The starting design is an antibody Fv directed at a DUF2004 domain-containing protein from Neisseriaceae. All structures and effects described here are predictions from a structural model, plausible but untested by experiment.

Target: MSVQHSYFQTLSTDGFDGDIDVCWEQELHVGGNSPRVALWAGSDADLTAATLDAFAAFLARLNEADQAARAAIAAYLVGDGEYISLHAEEIEDAAYPQEPAAFAQAMQLTNIGLWASNPNGGDGEAEPIVMDYNIDPERSDQILAVKIDLGGKIIGIDWES

Starting design: VH: EVQLVESGGGLVQPGGSLRLSCAASGFNLLFYRMHWVRQAPGQGLEWVAYIKPYLGKTSYADSVKGRFTISADTSKNTAYLQMNSLRAEDTAVYYCARDGDYDEDGKPLTFIQYWGQGTLVTVSS VL: DIQMTQSPSSLSASVGDRVTITCRASQSIRNALAWYQQKPGKAPKLLIYSASSLQSGVPSRFSGSRSGTDFTLTISSLQPEDFATYYCQQHSLLPSPRTFGQGTKVEIK

In silico complex, binder last:
């Protein structure tokens, strides 16, 4: 079976056997970064027109979303500076900004996850859009993940490894 | 309950190849860093490689770079170690391992908490 | 790569002794150091993580501490079941090999 969408074209979860996997991916360009964008689904039934339209709308305004995400990261880093201090201490020759707003602007957007299916099952809060930021992808695998709902509202930030 | 079960060890000649499997259960492999750690007979622990499947990030010890490839099949919840150009010094028990759970604040715990039983690889003519 | 220099390579002690094992990291790893116990024929068992945090189910006679890049595992009163080999491992959050120290064999007299 397959699902048709004007932006994503043909999508299918054939062969996923109920597991959530990538059914669409592309490298996009935003703010000097080239994130890998991936659409995750476990069932064709989760690839609804409303969800796919919301994902397409998000991608159409990716520059604004990126700016909003970096502002949210700056606020997060004011409240908890451990991500900054980790990279400053463990990478001796690093020249990263120390001030939260400047640090957030220096972070690289590496990945965007579009989650048509909830990886935490139906019991957890849905986090359908995830933007992954890293200060130095060549030397760090530590991510600040900005969680966004289908309406484009930032709902939280998690430090992920 | 988290479980890791290695398989695929055995006897192989130098220059040969072998693929180890680590079947994972009790968690979604997609979101966790998975490791291979080996121990040659009578020797200490040597970390070999890790993969974080969601990010597609991998890392290898210098002793295996270019010869070993770690991978994951998230649809089977299984990690793999493809070992090529095997040498006598690759003889070891190979452990599959997983990082700890995330803490209460959602921050990552990067120490190895869960270990499989190990599978023996013998490289001998 | 971050190298872990563990000492001593072996030691002998009596039941009830205070035992100290050290690891030195070749660069800062903050608190990202774990200690493992391994008995023959078994997989390693986690004792201490994040330099000083005791894993659930591990006896309180085990403790860990940090001073700069120097890390210490202490067994305050050695018991017969503590006869094992102990390994440190750096588990830095930054991408680097998760290197182990060479191990310390603890023998009970």
């Amino acid at each position: 079976m397959s699902v048709q969408h004007s932006y994503f074209q043909t999508l299918s979860t054939d062969g996923f056997d109920g597991d959530i996997d990538v059914c669409w991916e592309q490298e996009l360009h935003v703010g000097g970064n080239s994130p890998r964008v991936a659409l995750w689904a476990g069932s064709d039934a989760d690839l609804t027109a409303a969800t796919l339209d919301a994902f397409a709308a998000f991608l159409a305004r990716l520059n604004e979303a990126d700016q909003a995400a970096r502002a949210a990261i700056a606020a997060y880093l004011v409240g908890d500076g451990e991500y900054i201090s980790l990279h400053a201490e463990e990478i001796e020759d690093a020249a990263y900004p120390q001030e939260p707003a400047a640090f957030a602007q220096a972070m690289q957007l590496t990945n965007i996850g579009l989650w048509a299916s909830n990886p935490n099952g139906g019991d957890g809060e849905a986090e359908p859009i995830v933007m992954d930021y890293n200060i130095d992808p060549e030397r760090s695998d530590q991510i600040l993940a900005v969680k966004i709902d289908l309406g484009g509202k930032i709902i939280g930030i998690d430090w992920e490894s | 309950e988290v479980q890791l079960v290695e398989s695929g060890g055995g006897l192989v000649q130098p220059g040969g190849s072998l693929r180890l499997s680590c079947a994972a259960s009790g968690f979604n492999l997609l979101f966790y860093r998975m490791h291979w750690v080996r121990q040659a007979p009578g020797q200490g622990l040597e970390w070999v490689a890790y993969i974080k499947p969601y990010l597609g990030k991998t890392s290898y010890a210098d002793s295996v770079k270019g010869r070993f490839t770690i991978s994951a099949d998230t649809s089977k919840n299984t990690a793999y170690l493809q070992m090529n150009s095997l040498r006598a010094e690759d003889t070891a028990v190979y452990y599959c391992a997983r990082d700890g759970d995330y803490d209460e604040d959602g921050k990552p715990l990067t120490f190895i908490q869960y270990w499989g039983q190990g599978t023996l690889v013998t490289v001998s003519s | 790569d971050i190298q872990m220099t563990q000492s001593p390579s072996s030691l002998s002690a009596s039941v009830g002794d205070r035992v100290t094992i050290t690891c030195r990291a070749s660069q800062s790893i903050r608190n990202a150091l774990a200690w493992y116990q391994q008995k023959p024929g078994k997989a390693p068992k986690l004792l201490i993580y994040s330099a000083s945090s005791l894993q659930s189910g591990v006896p309180s006679r085990f403790s860990g501490s940090r001073s700069g890049t120097d890390f210490t595992l202490t067994i305050s009163s050695l018991q017969p079941e503590d006869f094992a080999t102990y390994y440190c491992q750096q588990h830095s959050l930054l991408p680097s090999p998760r290197t182990f120290g060479q191990g310390t064999k603890v023998e009970i007299k």

Numbering is sequential along each chain. Binder residues are labelled VH or VL, and all others belong to the target.

VH covers an aromatic patch, with VH Leu30, VH Phe31 and VH Tyr54 lying across Trp40 and Trp115, while VH Pro108 rests on Trp159 and Ser161. VH Arg33 forms a salt bridge with Asp141, and VH Lys107 with Asp80 and Glu82. The VL loops meet an acidic helix around Leu86, Glu89 and Glu90, and the loop around Ser140.

## Mutant 1: VH 57 and 108

Alanine in place of VH Lys57, with valine in place of VH Pro108, is predicted to be severely damaging. The mutant has no reliable pose, so its contacts cannot be read. The lysine only grazes Pro137 and Asp141, whereas the proline lies against Trp159 and Ser161 and may stiffen CDR-H3. That makes the proline the likelier loss, though neither replacement is tested alone.

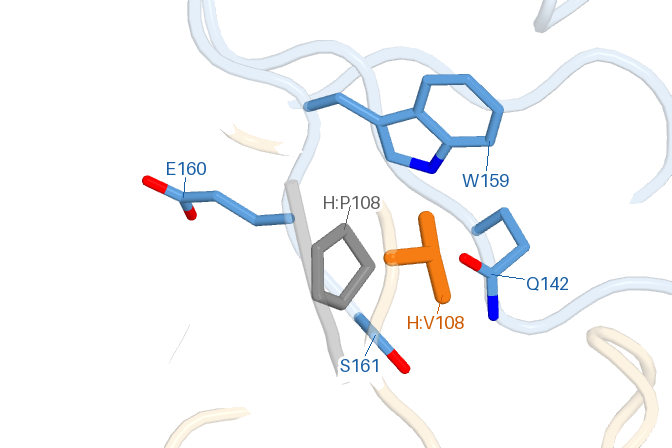
Valine in place of VH Pro108, overlaid on the earlier pose near Trp159 and Ser161, with the old side chain gray, the new one orange and target residues blue. Dashes in these pictures mark polar contacts in a single prediction; the text goes by what most predictions agree on, which may be fewer bonds.

## Mutant 2: VH 56 and VL 93

Arginine in place of VH Gly56 and isoleucine in place of VL Leu93 are together predicted to strengthen binding. The arginine adds a salt bridge to Glu25 where glycine makes no lasting contact, although it also lies against the like-charged Arg36. The isoleucine gives up Trp159 but nestles among Leu86, His87, Glu90, Ile91 and Gln142, with backbone hydrogen bonds to Glu90 and Asp141. VL Arg98 also gains a salt bridge to Asp141. Either replacement could be responsible, and both are carried forward.

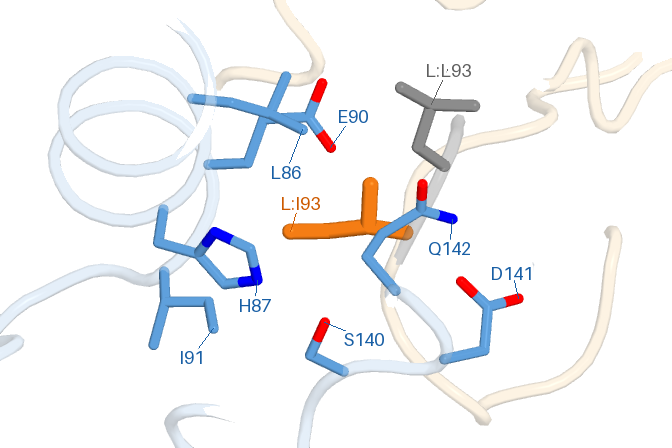
Isoleucine in place of VL Leu93, beside Leu86, His87, Glu90, Ile91 and Gln142.

## Mutant 3: VH 31 and VL 29

With leucine in place of VH Phe31 and valine in place of VL Ile29, the predicted effect is negative. The phenylalanine ring lies on Trp115 and Pro119, while leucine merely brushes Asn120. VH Leu30 and VH Tyr54 also leave Trp40, and the tyrosine loses its hydrogen bond to Asp132. VL 29 stays marginal to Glu90, so the missing ring is the more probable cause.

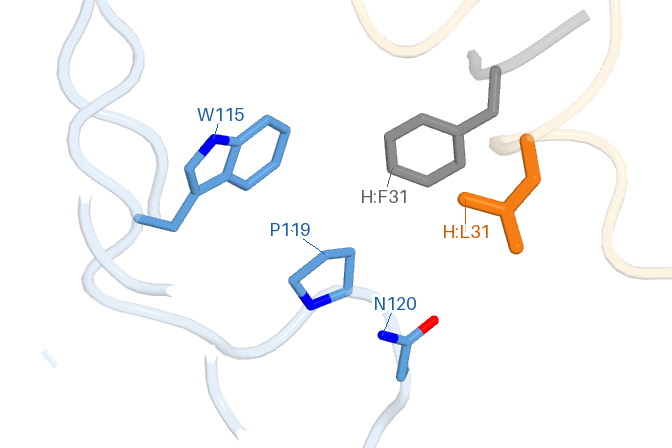
Leucine in place of VH Phe31, near Trp115, Pro119 and Asn120.

## Mutant 4: VL 29 and 93

Valine in place of both VL Ile29 and VL Ile93 is predicted to be tolerated, leaving the best design so far unchanged. VL Val93 loses His87, Ile91 and the backbone bond to Asp141, but keeps Leu86, Glu90 and Gln142. A smaller branched hydrophobe apparently suffices. VL Val29 again hardly reaches Glu90, and its harmlessness here supports blaming the lost ring in mutant 3.

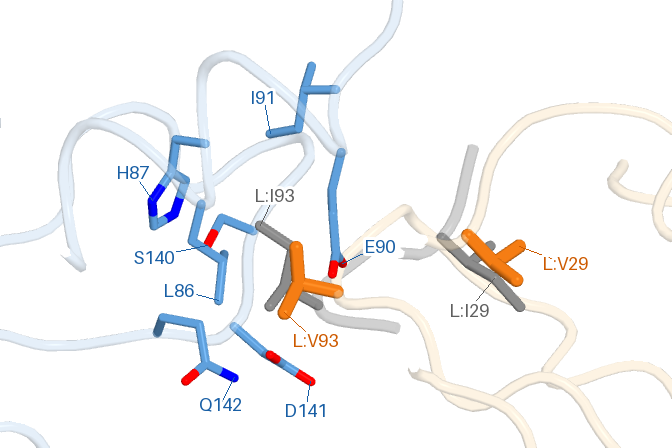
Valines in place of VL Ile93 and VL Ile29, with Leu86, Glu90 and Gln142.

## Mutant 5: VH 30 and VL 93

Serine in place of VH Leu30, with asparagine in place of VL Ile93, is predicted to weaken binding greatly. The serine loses the leucine's hold on Trp40 and Trp115, and the asparagine retains only Gln142. New hydrogen bonds from VH Tyr50 to Asp141 and VH Thr74 to Asp21 do not compensate. Both sites probably need nonpolar bulk, but their shares of the damage cannot be separated.

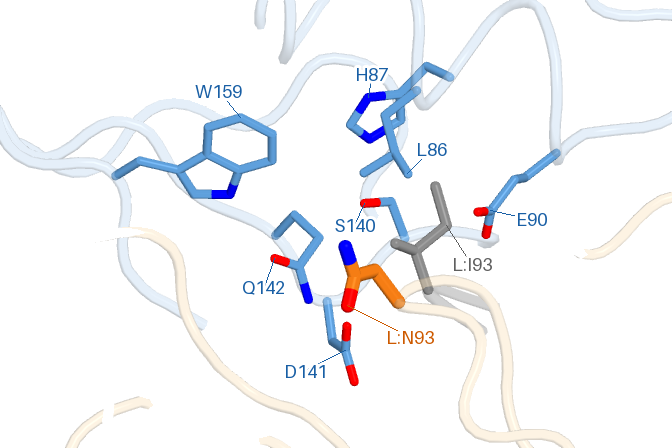
Asparagine in place of VL Ile93, near Leu86, Glu90 and Gln142.

## Mutant 6: VH 57 and VL 95

Glutamate in place of both VH Lys57 and VL Pro95 has a neutral predicted effect, and neither is kept. The lysine's hydrogen bond to the Pro137 backbone disappears, as does the proline's contact with Glu138 and Arg139, and neither glutamate finds a stable partner. The contacts do not explain why this costs so little. The lysine does appear dispensable, which points further to VH Pro108 in mutant 1.

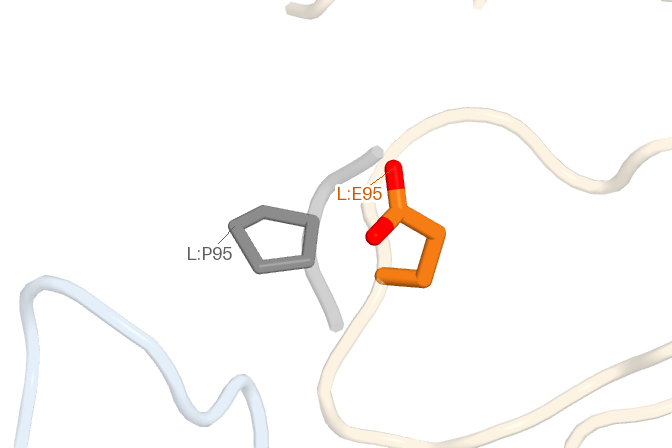
Glutamate in place of VL Pro95, with the old binder overlaid on the new pose and no target residue close enough to draw.

## Mutant 7: VH 54 and VL 30

Tryptophan in place of VH Tyr54 and tyrosine in place of VL Arg30 are predicted to be tolerated, without displacing the best design so far. The tryptophan abandons Trp40, Trp115 and Asp132 for Ser161. VL Tyr30 stays against Glu89 and Glu90 but lacks the arginine's salt bridge and its contact with Leu86. VH Arg56 picks up Asp21 and Trp40, which may offset these losses.

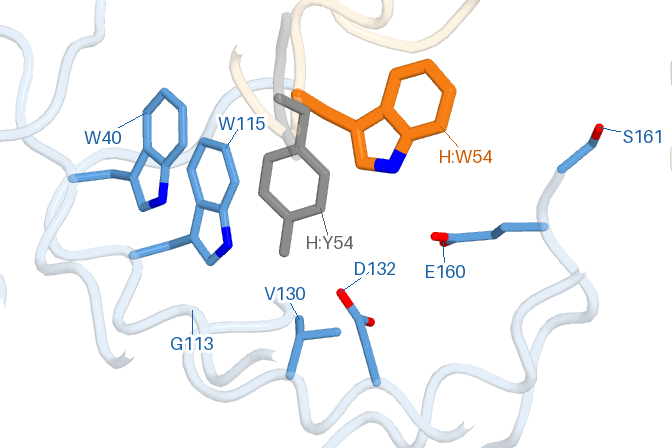
Tryptophan in place of VH Tyr54, with Trp40, Trp115, Asp132 and Ser161.

## Mutant 8: VH 30 and 55

Predicted binding is essentially unchanged by valine in place of VH Leu30 and tyrosine in place of VH Leu55, so neither is retained. The valine loses Trp115 but, unlike serine, still covers Trp40, consistent with a preference for a hydrophobe. The tyrosine keeps Ile143 and extends to Asp132. The VH framework also gains hydrogen bonds to Asp21, though this puts the like-charged VH Asp73 nearby.

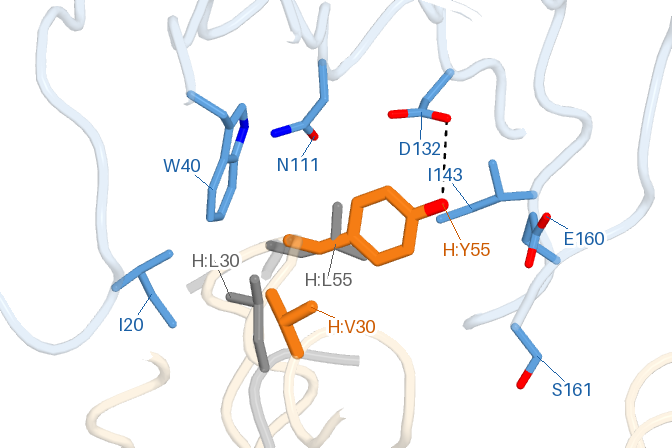
Tyrosine in place of VH Leu55 and valine in place of VH Leu30, with Trp40, Asp132 and Ile143.

## Mutant 9: VL 95

Glutamine in place of VL Pro95 is predicted to be advantageous. Where proline simply rests on Glu138 and Arg139, glutamine lies along Arg139, Ser140 and Asp141 and hydrogen-bonds to the backbone of Pro137 and Ser140. Its own backbone also bonds to that of Arg139. A neutral amide can donate hydrogen bonds to carbonyls, which may explain why it engages this loop when glutamate does not. This mutant becomes the best design so far.

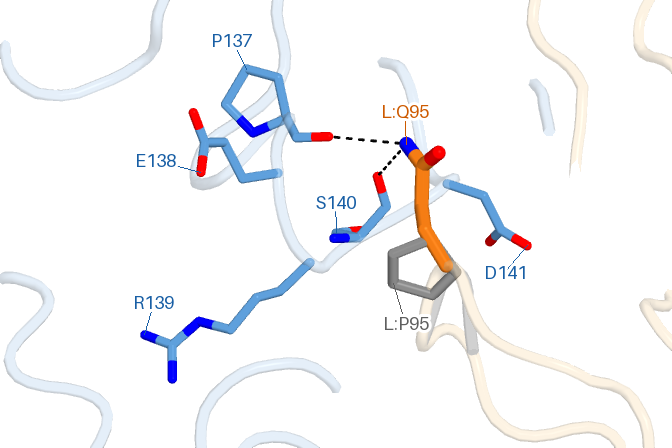
Glutamine in place of VL Pro95, beside the loop from Pro137 to Asp141.

## Mutant 10: VL 92

Glycine in place of VL Ser92 is predicted to weaken binding. Serine hydrogen-bonds to Glu90, which glycine scarcely reaches. Losing the hydroxyl is the simplest explanation, though a more flexible CDR-L3 could contribute.

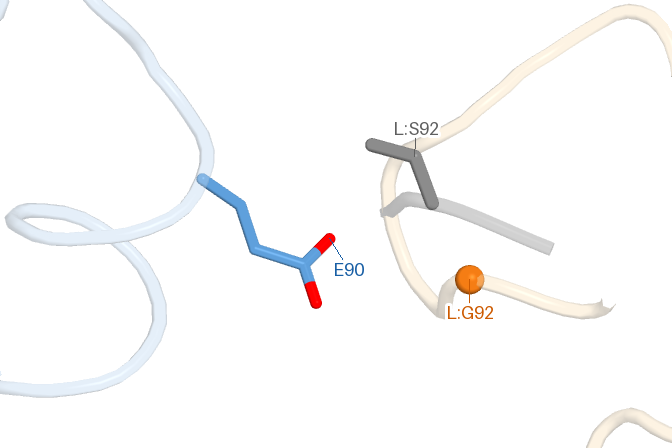
Glycine in place of VL Ser92, near Glu90.

## Mutant 11: VH 54

For phenylalanine in place of VH Tyr54, the predicted effect is negative. The ring still meets Trp115 but loses Trp40 and, lacking a hydroxyl, the bond to Asp132. VH Arg56 also parts from Arg36. Tryptophan forgoes the same bond without penalty in mutant 7, so the hydroxyl may matter only when nothing compensates for it.

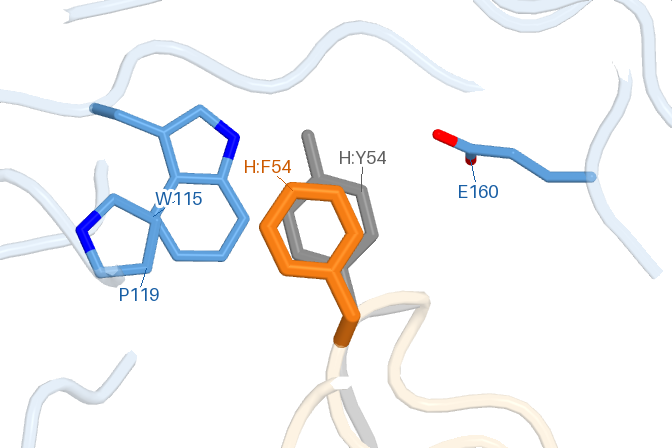
Phenylalanine in place of VH Tyr54, near Trp115, Pro119 and Glu160, with the old binder overlaid on the new pose.

## Mutant 12: VH 54 and VL 28

Arginine in place of VH Tyr54, with leucine in place of VL Ser28, is predicted to be advantageous, and both are carried forward. The arginine lets go of Trp40 but stays on Trp115, and trades the hydrogen bond to Asp132 for salt bridges with Asp132 and Glu160. A long cationic side chain suits an aromatic ring flanked by acids. VL 28 remains peripheral, shifting from Glu89 and Glu90 toward Glu92, so the arginine is the likelier contributor, although it is not tested alone.

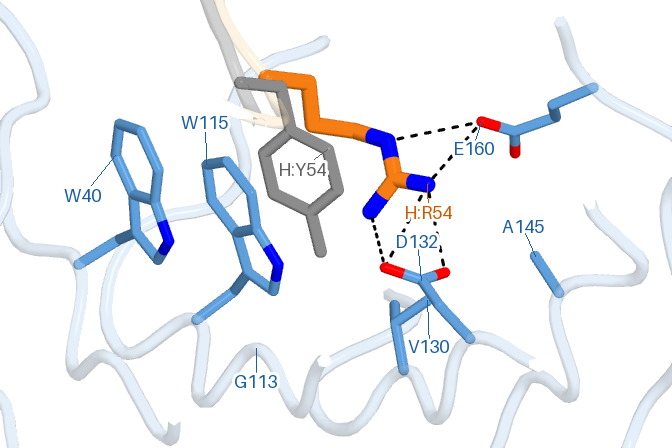
Arginine in place of VH Tyr54, with Trp115, Asp132 and Glu160.

## Mutant 13: VH 105 and 113

Serine in place of VH Asp105 and alanine in place of VH Gln113 are predicted to make no appreciable difference, and are not adopted. Neither position holds the target before or after. Elsewhere, VL Arg30 regains Leu86 while VH Tyr102 slips off Glu160.

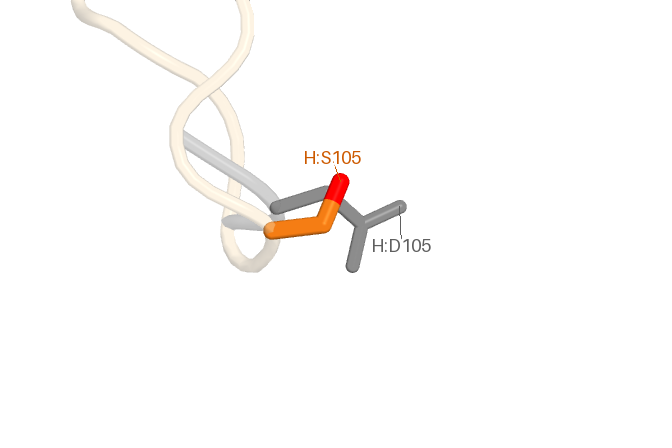
Serine in place of VH Asp105, with no target residue close enough to draw.

## Mutant 14: VH 102 and VL 30

With lysine in place of VH Tyr102 and glycine in place of VL Arg30, the predicted effect is positive, and both are kept. The lysine exchanges the tyrosine's contact with Glu160 for a hydrogen bond to the Trp159 backbone, and its charge may suit the acidic surroundings. The glycine largely withdraws from Glu89 and Glu90, a loss that offers no obvious explanation for the gain. Neither replacement can be credited separately.

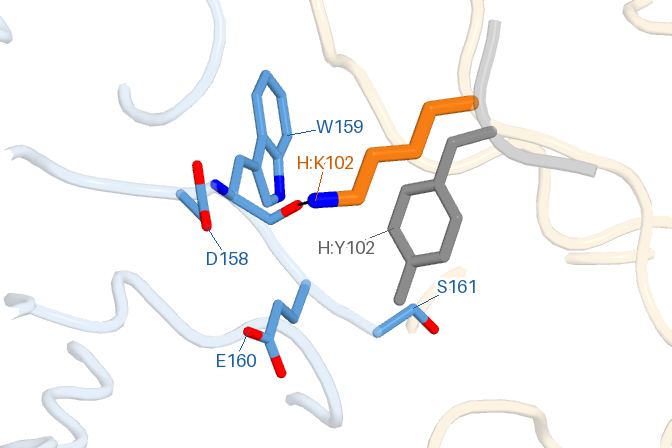
Lysine in place of VH Tyr102, beside Asp158, Trp159 and Glu160.

## The resulting design

Mutant 14 is the best design overall, with a confidently modelled interface and much stronger predicted binding than the start. It carries VH Arg54, VH Arg56, VH Lys102, VL Leu28, VL Gly30, VL Ile93 and VL Gln95.

Final design: VH: EVQLVESGGGLVQPGGSLRLSCAASGFNLLFYRMHWVRQAPGQGLEWVAYIKPRLRKTSYADSVKGRFTISADTSKNTAYLQMNSLRAEDTAVYYCARDGDKDEDGKPLTFIQYWGQGTLVTVSS VL: DIQMTQSPSSLSASVGDRVTITCRASQLIGNALAWYQQKPGKAPKLLIYSASSLQSGVPSRFSGSRSGTDFTLTISSLQPEDFATYYCQQHSILQSPRTFGQGTKVEIK

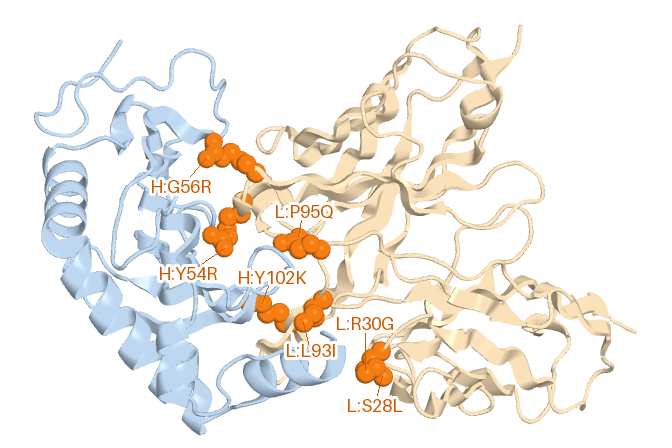
The whole final complex, with the target pale blue, the binder pale orange and side chains that differ from the start as orange spheres.

## What the target wants

The predictions favor positive charge aimed at the target's acids: VH Arg54 at Asp132 and Glu160, and VH Arg56 at Glu25. Lysine at VH 102 fits this pattern, and salt bridges from VH Arg33 and VL Arg98 to Asp141, and from VH Lys107 to Glu82, persist, though untested by replacement. Charge is not needed everywhere, since VH Lys57 and VL Arg30 appear expendable.

They also favor a hydrophobe at VH 30 and an aromatic ring at VH 31 near Trp115 and Pro119, and probably proline at VH 108 against Trp159. In CDR-L3, the preference is for serine at VL 92 facing Glu90, isoleucine or valine at VL 93 against Leu86, and glutamine at VL 95 to bond with the loop backbone.

On the single replacements, avoid glycine at VL 92 and phenylalanine at VH 54. The paired replacements argue, less certainly, against small polar side chains at VH 30 and VL 93, leucine at VH 31 and valine at VH 108.